Q: The target is a bacterial GIY-YIG domain-containing protein: MSQWFIYMVRTAKGALYTGITTDVARRFSEHQAGAPKGARSLRGKGPLELVFSVETADRATASKLEWQIKQWPRRQKEALIRGDVILPVSSRDAGV

The starting design is a 92-residue minibinder: QEQPEASMTPEELLEENIRLFARMSRRQRRRLIRRLRLGNPAAAEVFEEILREGLSSEEEIRAALRRARRRDRAARSIVNVNIALRVEARRQ

Folding the sequences together gives this model.
């Protein structure tokens, strides 16, 4: 059973990137290394900082939250990073 | 005027994480740490330190987690690891 995470990366200039993965450390390392596996939008924008991550109940939940967070205003994303806002990551159906 | 709570606050989640970790066996704690390394490496380091130092009471664990939250922005994710704690606490 794969663990799914939603995470956020901050660039040197402060821009925020949101993604999902099964392994945050590996994915972040890929972003830090750049091409070919790192996201094109992050290329050359280091140093990068991993500023948020949370496990979700499944991939579908991670994907839904990713889509929602990408549409949030910057202030709400920053509140999430600070821990002032908690994502509804679903505690219910992990073991259906 | 009081409204029904829809979800736990960050502080309530921290307290639940403390309670869950304090009740885990050493085997459960090691599995938790391994699980956390995949997505919350700063939190994994904090819990590994707690395990290495032999801290076992809720008060000791609370102090360690609150200290870690003040020390490091990445350690603020220790609130966000509640699913991992619930999963490993239920596992034998």
């Amino acid at each position: 059973m794969s663990q799914w995470f939603i995470y956020m990366v901050r660039t040197a200039k402060g821009a925020l990137y949101t993604g999902i993965t099964t392994d945050v450390a590996r994915r972040f390392s890929e972003h830090q290394a750049g091409a070919p596996k790192g996201a094109r939008s992050l290329r050359g924008k280091g140093p990068l900082e991993l500023v948020f991550s949370v496990e979700t109940a499944d991939r579908a939940t991670a994907s839904k939250l990713e889509w929602q967070i990408k549409q949030w205003p910057r202030r709400q994303k920053e509140a999430l990073i600070r821990g002032d806002v908690i994502l509804p990551v679903s505690s219910r159906d992990a073991g259906v | 005027q009081e409204q029904p709570e829809a979800s736990m606050t960050p502080e309530e989640l921290l307290e639940e994480n403390i309670r869950l970790f304090a009740r885990m066996s050493r085997r459960q704690r090691r599995r938790l740490i391994r699980r956390l390394r995949l997505g919350n490496p700063a939190a994994a380091e904090v819990f590994e330190e707690i395990l290495r130092e032999g801290l076992s009471s809720e008060e000791e664990i609370r102090a360690a987690l609150r200290r870690a939250r003040r020390r490091d922005r990445a350690a603020r994710s220790i609130v966000n690891v509640n699913i991992a704690l619930r999963v490993e606490a239920r596992r034998q």

How does it sit on the target?

A: Every structure and change in binding described here is predicted, not measured. The binder's Gly39 and Asn40 hydrogen-bond to Ser53 on a target strand, while its Arg35 pairs with Glu55. Binder Leu38 rests against the target's Phe5 and Asp23 and shares a backbone hydrogen bond with Val24. From the binder's fifth helix, Asn80 and Ile83 cover target Val54 through Thr56. Elsewhere, binder Arg73 pairs with target Glu49, and binder Pro10 and Leu13 meet target Ile86.

Q: What does serine in place of the binder's Pro10 do?

A: Pro10, in the first helix, lies against Ile86 in a target loop. The variant ranks about level with the start, which remains the baseline, the best design so far. Serine only grazes Ile86, so that contact seems to matter little.

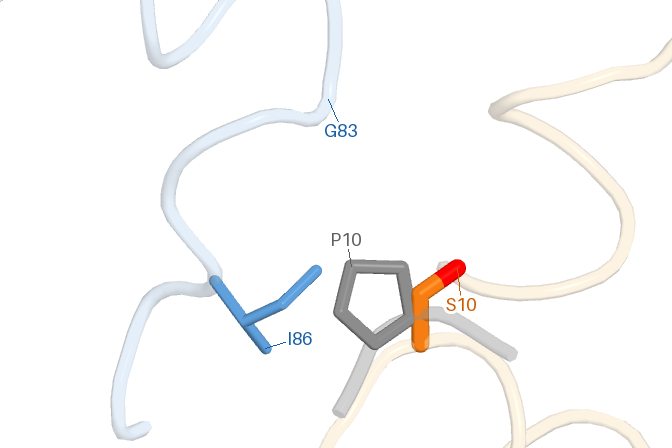
Serine (orange) in place of Pro10 (gray), with target Gly83 and Ile86 in blue. These views use one predicted model apiece and draw its polar contacts as dashes; the text counts only contacts that most of the models share.

Q: And histidine in place of Asn40?

A: This binder loop residue hydrogen-bonds to both the backbone and side chain of target Ser53. The variant ranks worse than the baseline and cannot be placed reliably. A ring may be unable to reproduce the amide's bonding geometry.

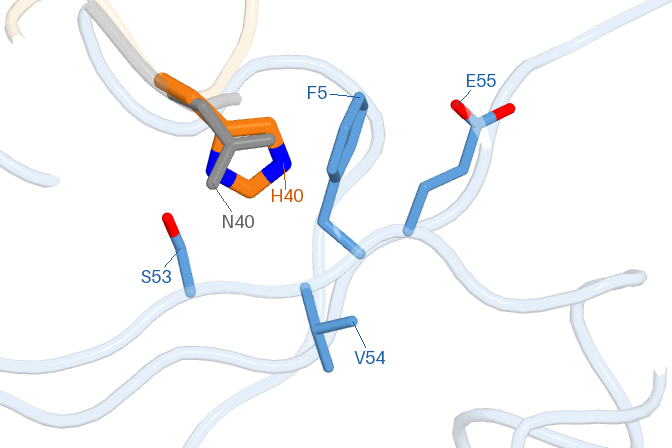
Histidine in place of Asn40, overlaid on the baseline pose, with target Phe5, Ser53, Val54 and Glu55.

Q: What about serine in place of Asn40?

A: The same bonds to target Ser53 are at stake. This trial scores below the baseline, and its pose is uncertain. Serine can form hydrogen bonds, but may be too short to make these.

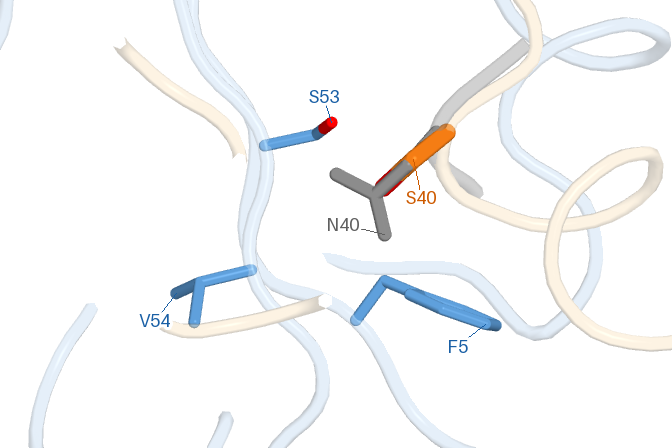
Serine in place of Asn40, overlaid on the baseline pose, with target Phe5, Ser53 and Val54.

Q: How does leucine in place of Ala42 fare?

A: Ala42, in the binder's third helix, has no consistent contact with the target. The variant is predicted to bind more tightly and becomes the baseline. Leucine makes no consistent contact either, so the contacts leave the gain unexplained.

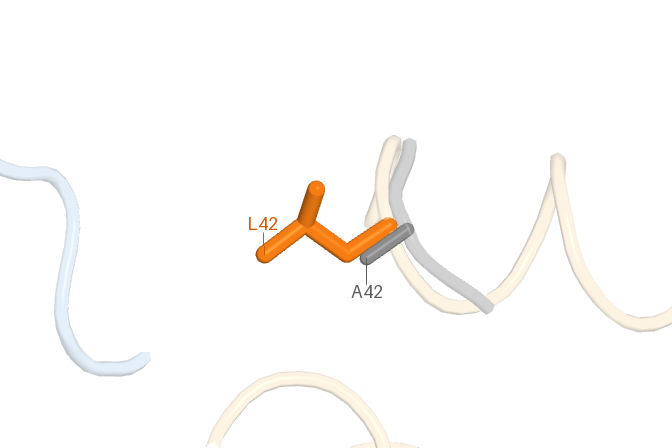
Leucine in place of Ala42, with no target residue near enough to draw.

Q: What happens with isoleucine in place of Arg35?

A: From the binder's second helix, Arg35 touches and hydrogen-bonds to target Gln3 and forms a salt bridge with Glu55. The calculation strongly disfavors the change and yields no dependable pose. Isoleucine offers neither charge nor side-chain hydrogen bonds, which may account for the loss.

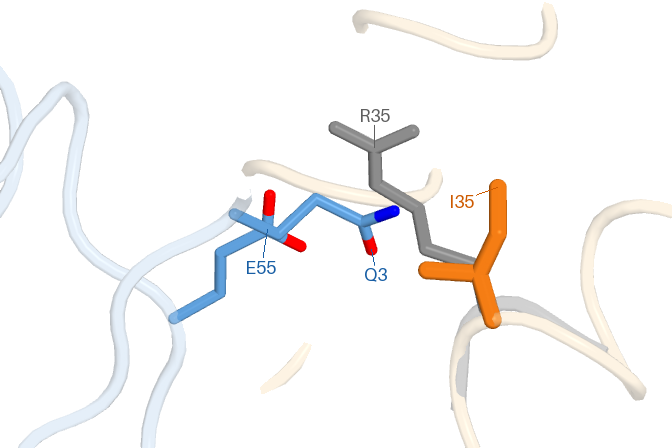
Isoleucine in place of Arg35, overlaid on the baseline pose, with target Gln3 and Glu55.

Q: And isoleucine in place of Gly39?

A: Gly39 ends the binder's second helix, where its backbone hydrogen-bonds to target Ser53. The variant ranks far worse, with no clear placement. A side chain here probably obstructs the helix's close approach to the target.

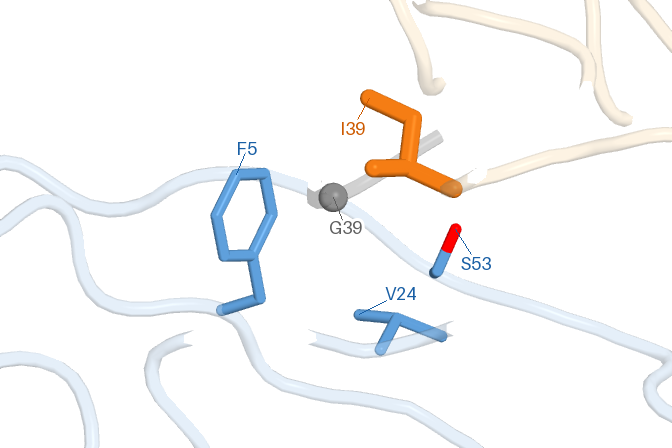
Isoleucine in place of Gly39, with target Phe5, Val24 and Ser53.

Q: What does tyrosine in place of Asn80 do?

A: In the baseline, this fifth-helix residue sits against the target strand at Phe52 and Val54. The variant scores far below it, and its position on the target is unresolved. The large aromatic ring may not fit the space that asparagine fills.

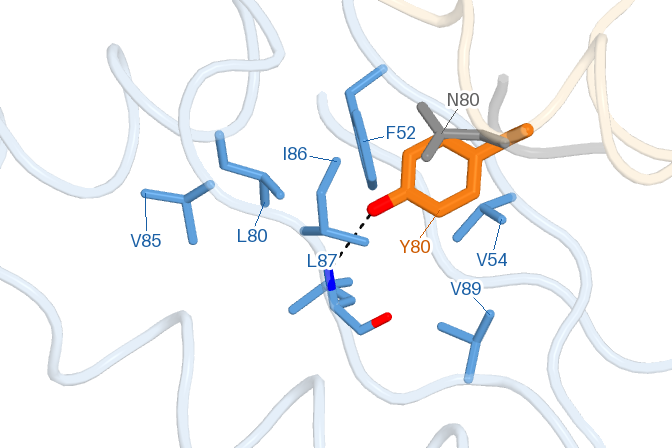
Tyrosine in place of Asn80, with target residues including Phe52, Val54 and Ile86.

Q: How about histidine in place of Ala84?

A: Ala84, one turn along that binder helix, just brushes target Glu55. The variant is predicted to bind much more weakly, and no trustworthy pose emerges. Although alanine contributes little contact, there may be room here only for something small.

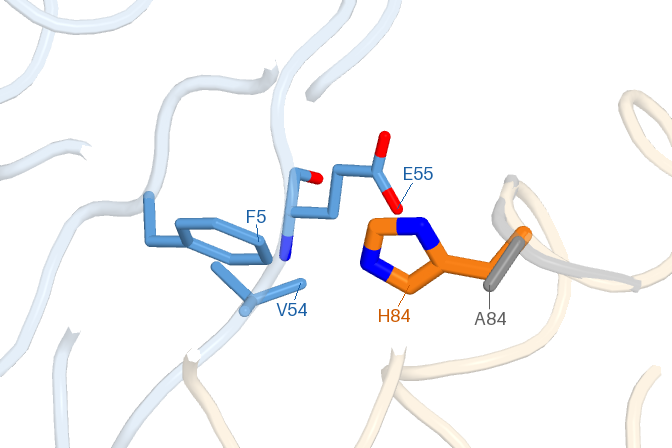
Histidine in place of Ala84, overlaid on the baseline pose, with target Phe5, Val54 and Glu55.

Q: What comes of glutamine in place of Asn40?

A: In the current baseline, binder Asn40 hydrogen-bonds to the backbone of target Ser53. The variant ranks far worse and has no reliable pose. Glutamine keeps the amide but holds it one carbon farther out. Together with histidine and serine, this suggests that exact reach and shape matter more than polarity alone.

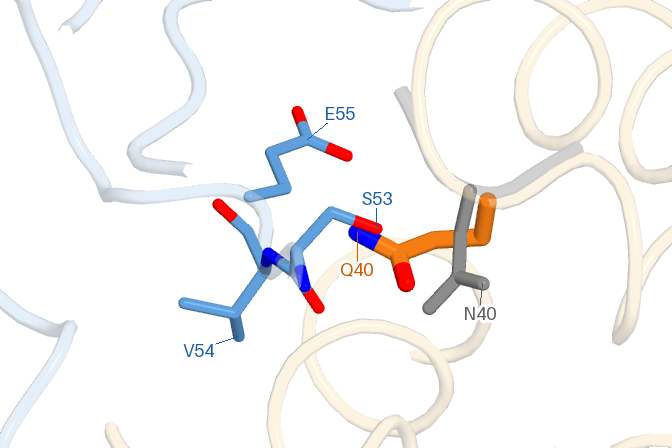
Glutamine in place of Asn40, overlaid on the baseline pose, with target Ser53, Val54 and Glu55.

Q: And glutamine in place of Ser77?

A: Ser77, in the binder's fifth helix, makes no lasting contact with the target. The calculation favors this change, which joins Leu42 in the baseline. The pose shifts, and glutamine lies against target Phe52 while hydrogen-bonding to the backbones of Val51 in the strand and Ile81 in a helix. Its longer side chain apparently reaches polar groups that serine cannot.

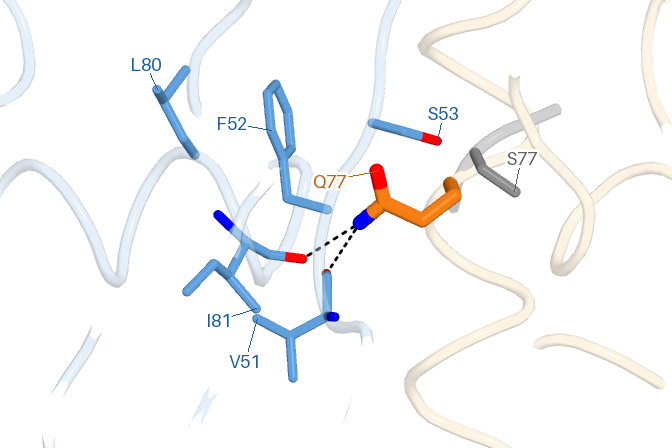
Glutamine in place of Ser77, with target residues including Val51, Phe52 and Ile81.

Q: What about glutamate in place of Met8?

A: Met8 lies in a binder loop and only skims target Ile86. The variant scores about the same, so the baseline keeps methionine. Glutamate skims Ile86 too, and binder Leu38 gains a backbone hydrogen bond with target Ala25, to no evident benefit. Position 8 seems peripheral.

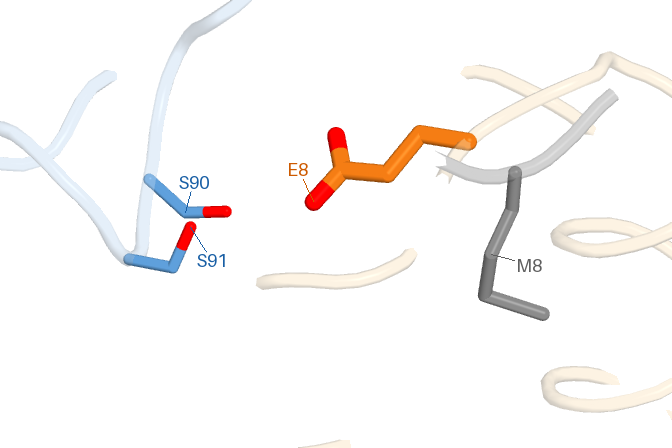
Glutamate in place of Met8, with target Ser90 and Ser91.

Q: How does isoleucine in place of Gln77 fare?

A: Binder Gln77 links the backbones of target Val51 and Ile81 and touches Phe52. The variant ranks far worse. Isoleucine still meets Phe52, but the hydrogen bonds vanish, and binder Leu42 loses the contacts it has in the baseline with target Leu50 and Val51. Glutamine's value thus probably lies in its amide, which may also steady the neighboring packing.

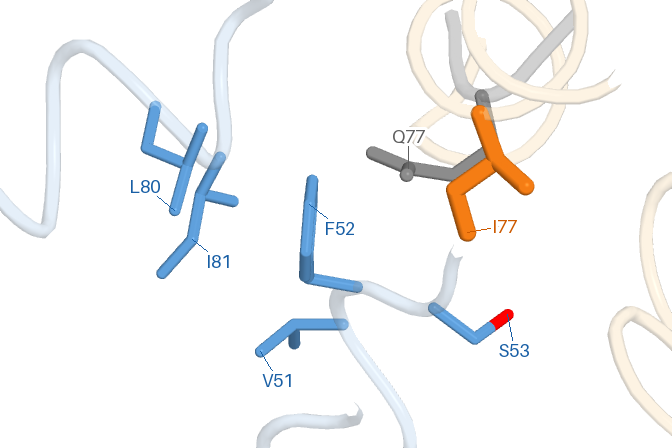
Isoleucine in place of Gln77, with target residues including Val51, Phe52 and Ile81.

Q: What happens with lysine in place of Ile83?

A: Ile83, in the binder's fifth helix, rests on target Glu55, Thr56 and Val89. The variant scores above the baseline and replaces it. Lysine lies along Glu55 and forms a salt bridge with it. Binder Leu38 gains a backbone hydrogen bond with target Ala25, which binder Pro41 now touches, while binder Arg35 eases off target Gln3. A positive charge likely suits this acidic spot better than a hydrocarbon does.

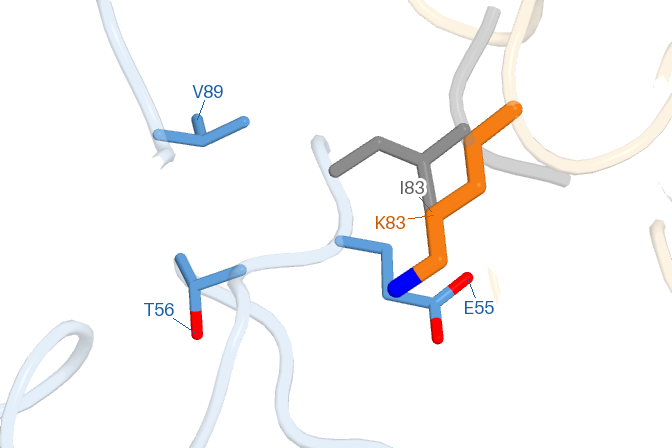
Lysine in place of Ile83, with target Glu55, Thr56 and Val89.

Q: And alanine in place of Gly39?

A: Binder Gly39 bonds through its backbone to target Ser53. The variant is predicted to bind far more weakly. The bond survives and the new methyl group meets target Phe5, so the contacts alone do not explain the drop. Since isoleucine also fares badly, the site may need glycine's small size or its unusual backbone angles.

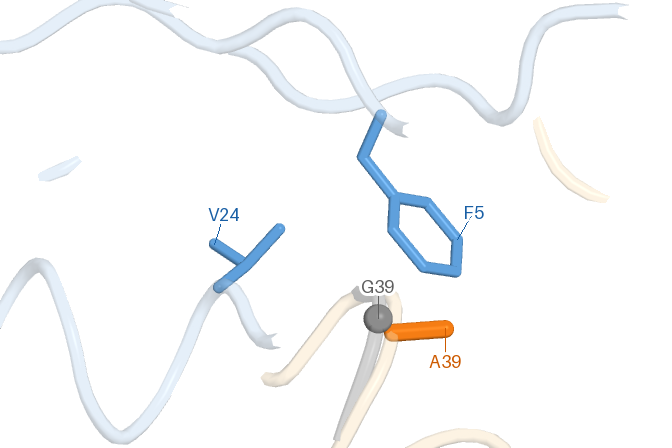
Alanine in place of Gly39, with target Phe5 and Val24.

Q: What does isoleucine in place of Arg35 do on the present baseline?

A: Binder Arg35 now has only glancing contact with target Gln3 and Glu55. The change is again strongly disfavored. Isoleucine finds no stable partner, and binder Leu38 loses its packing against target Phe5. The earlier salt bridge therefore seems not to be the whole explanation: arginine may also support the second helix, for which branched isoleucine is less suited.

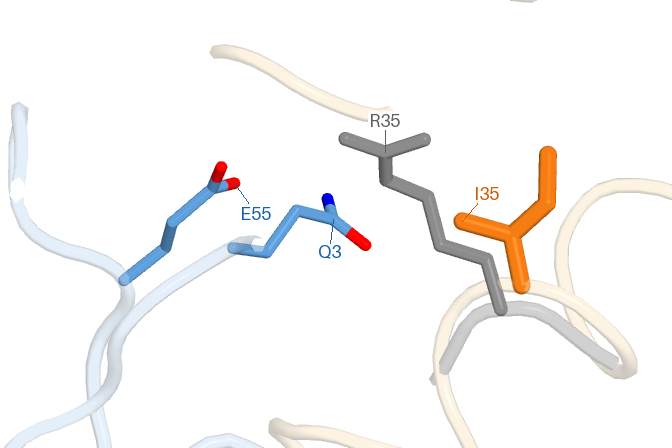
Isoleucine in place of Arg35, with target Gln3 and Glu55.

Q: How about glutamate in place of Leu13?

A: Leu13, in the binder's first helix, nestles against target Ile86. The variant scores far below the baseline and lacks a dependable pose. Putting a charge against that hydrophobic side chain is probably costly.

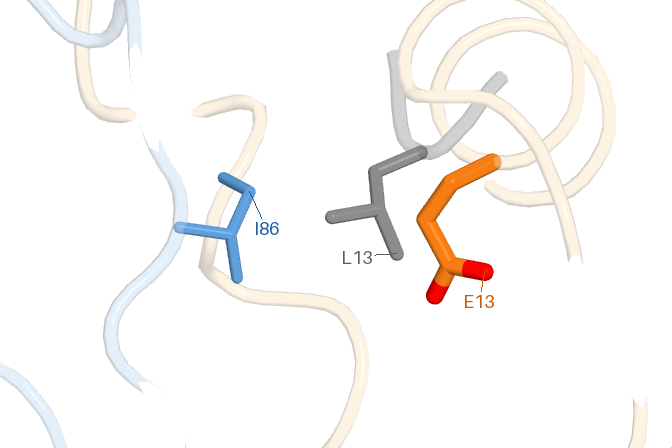
Glutamate in place of Leu13, overlaid on the baseline pose, with target Ile86.

Q: Which design ranks best overall?

A: The one with leucine in place of Ala42, glutamine in place of Ser77 and lysine in place of Ile83. It ranks far better than the start, and its interface is predicted with confidence. Its sequence is: QEQPEASMTPEELLEENIRLFARMSRRQRRRLIRRLRLGNPLAAEVFEEILREGLSSEEEIRAALRRARRRDRAARQIVNVNKALRVEARRQ

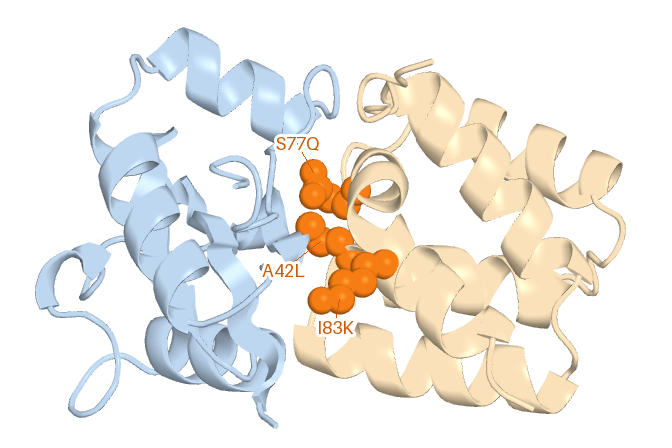
The final complex, with the target pale blue, the binder pale orange and side chains that differ from the start as orange spheres.

Q: What does this target want from a binder?

A: The predictions favor a close polar fit along the target strand from Val51 to Glu55. On the binder, that means Gly39 and Asn40 facing Ser53, a long amide at position 77 reaching the backbones of Val51 and Ile81, and a positive charge at 83 beside Glu55. They also favor keeping arginine at 35 and leucine at 13, against target Ile86, and having leucine at 42, which ends up on target Leu50 and Val51. Binder Leu38 adds packing and backbone bonds, though no trial varies it.

They disfavor adding a side chain at binder position 39, altering Asn40's reach, adding bulky rings at 80 or 84, putting isoleucine at 35 or 77, and placing a negative charge at 13. Positions 8 and 10 appear to tolerate the changes tried.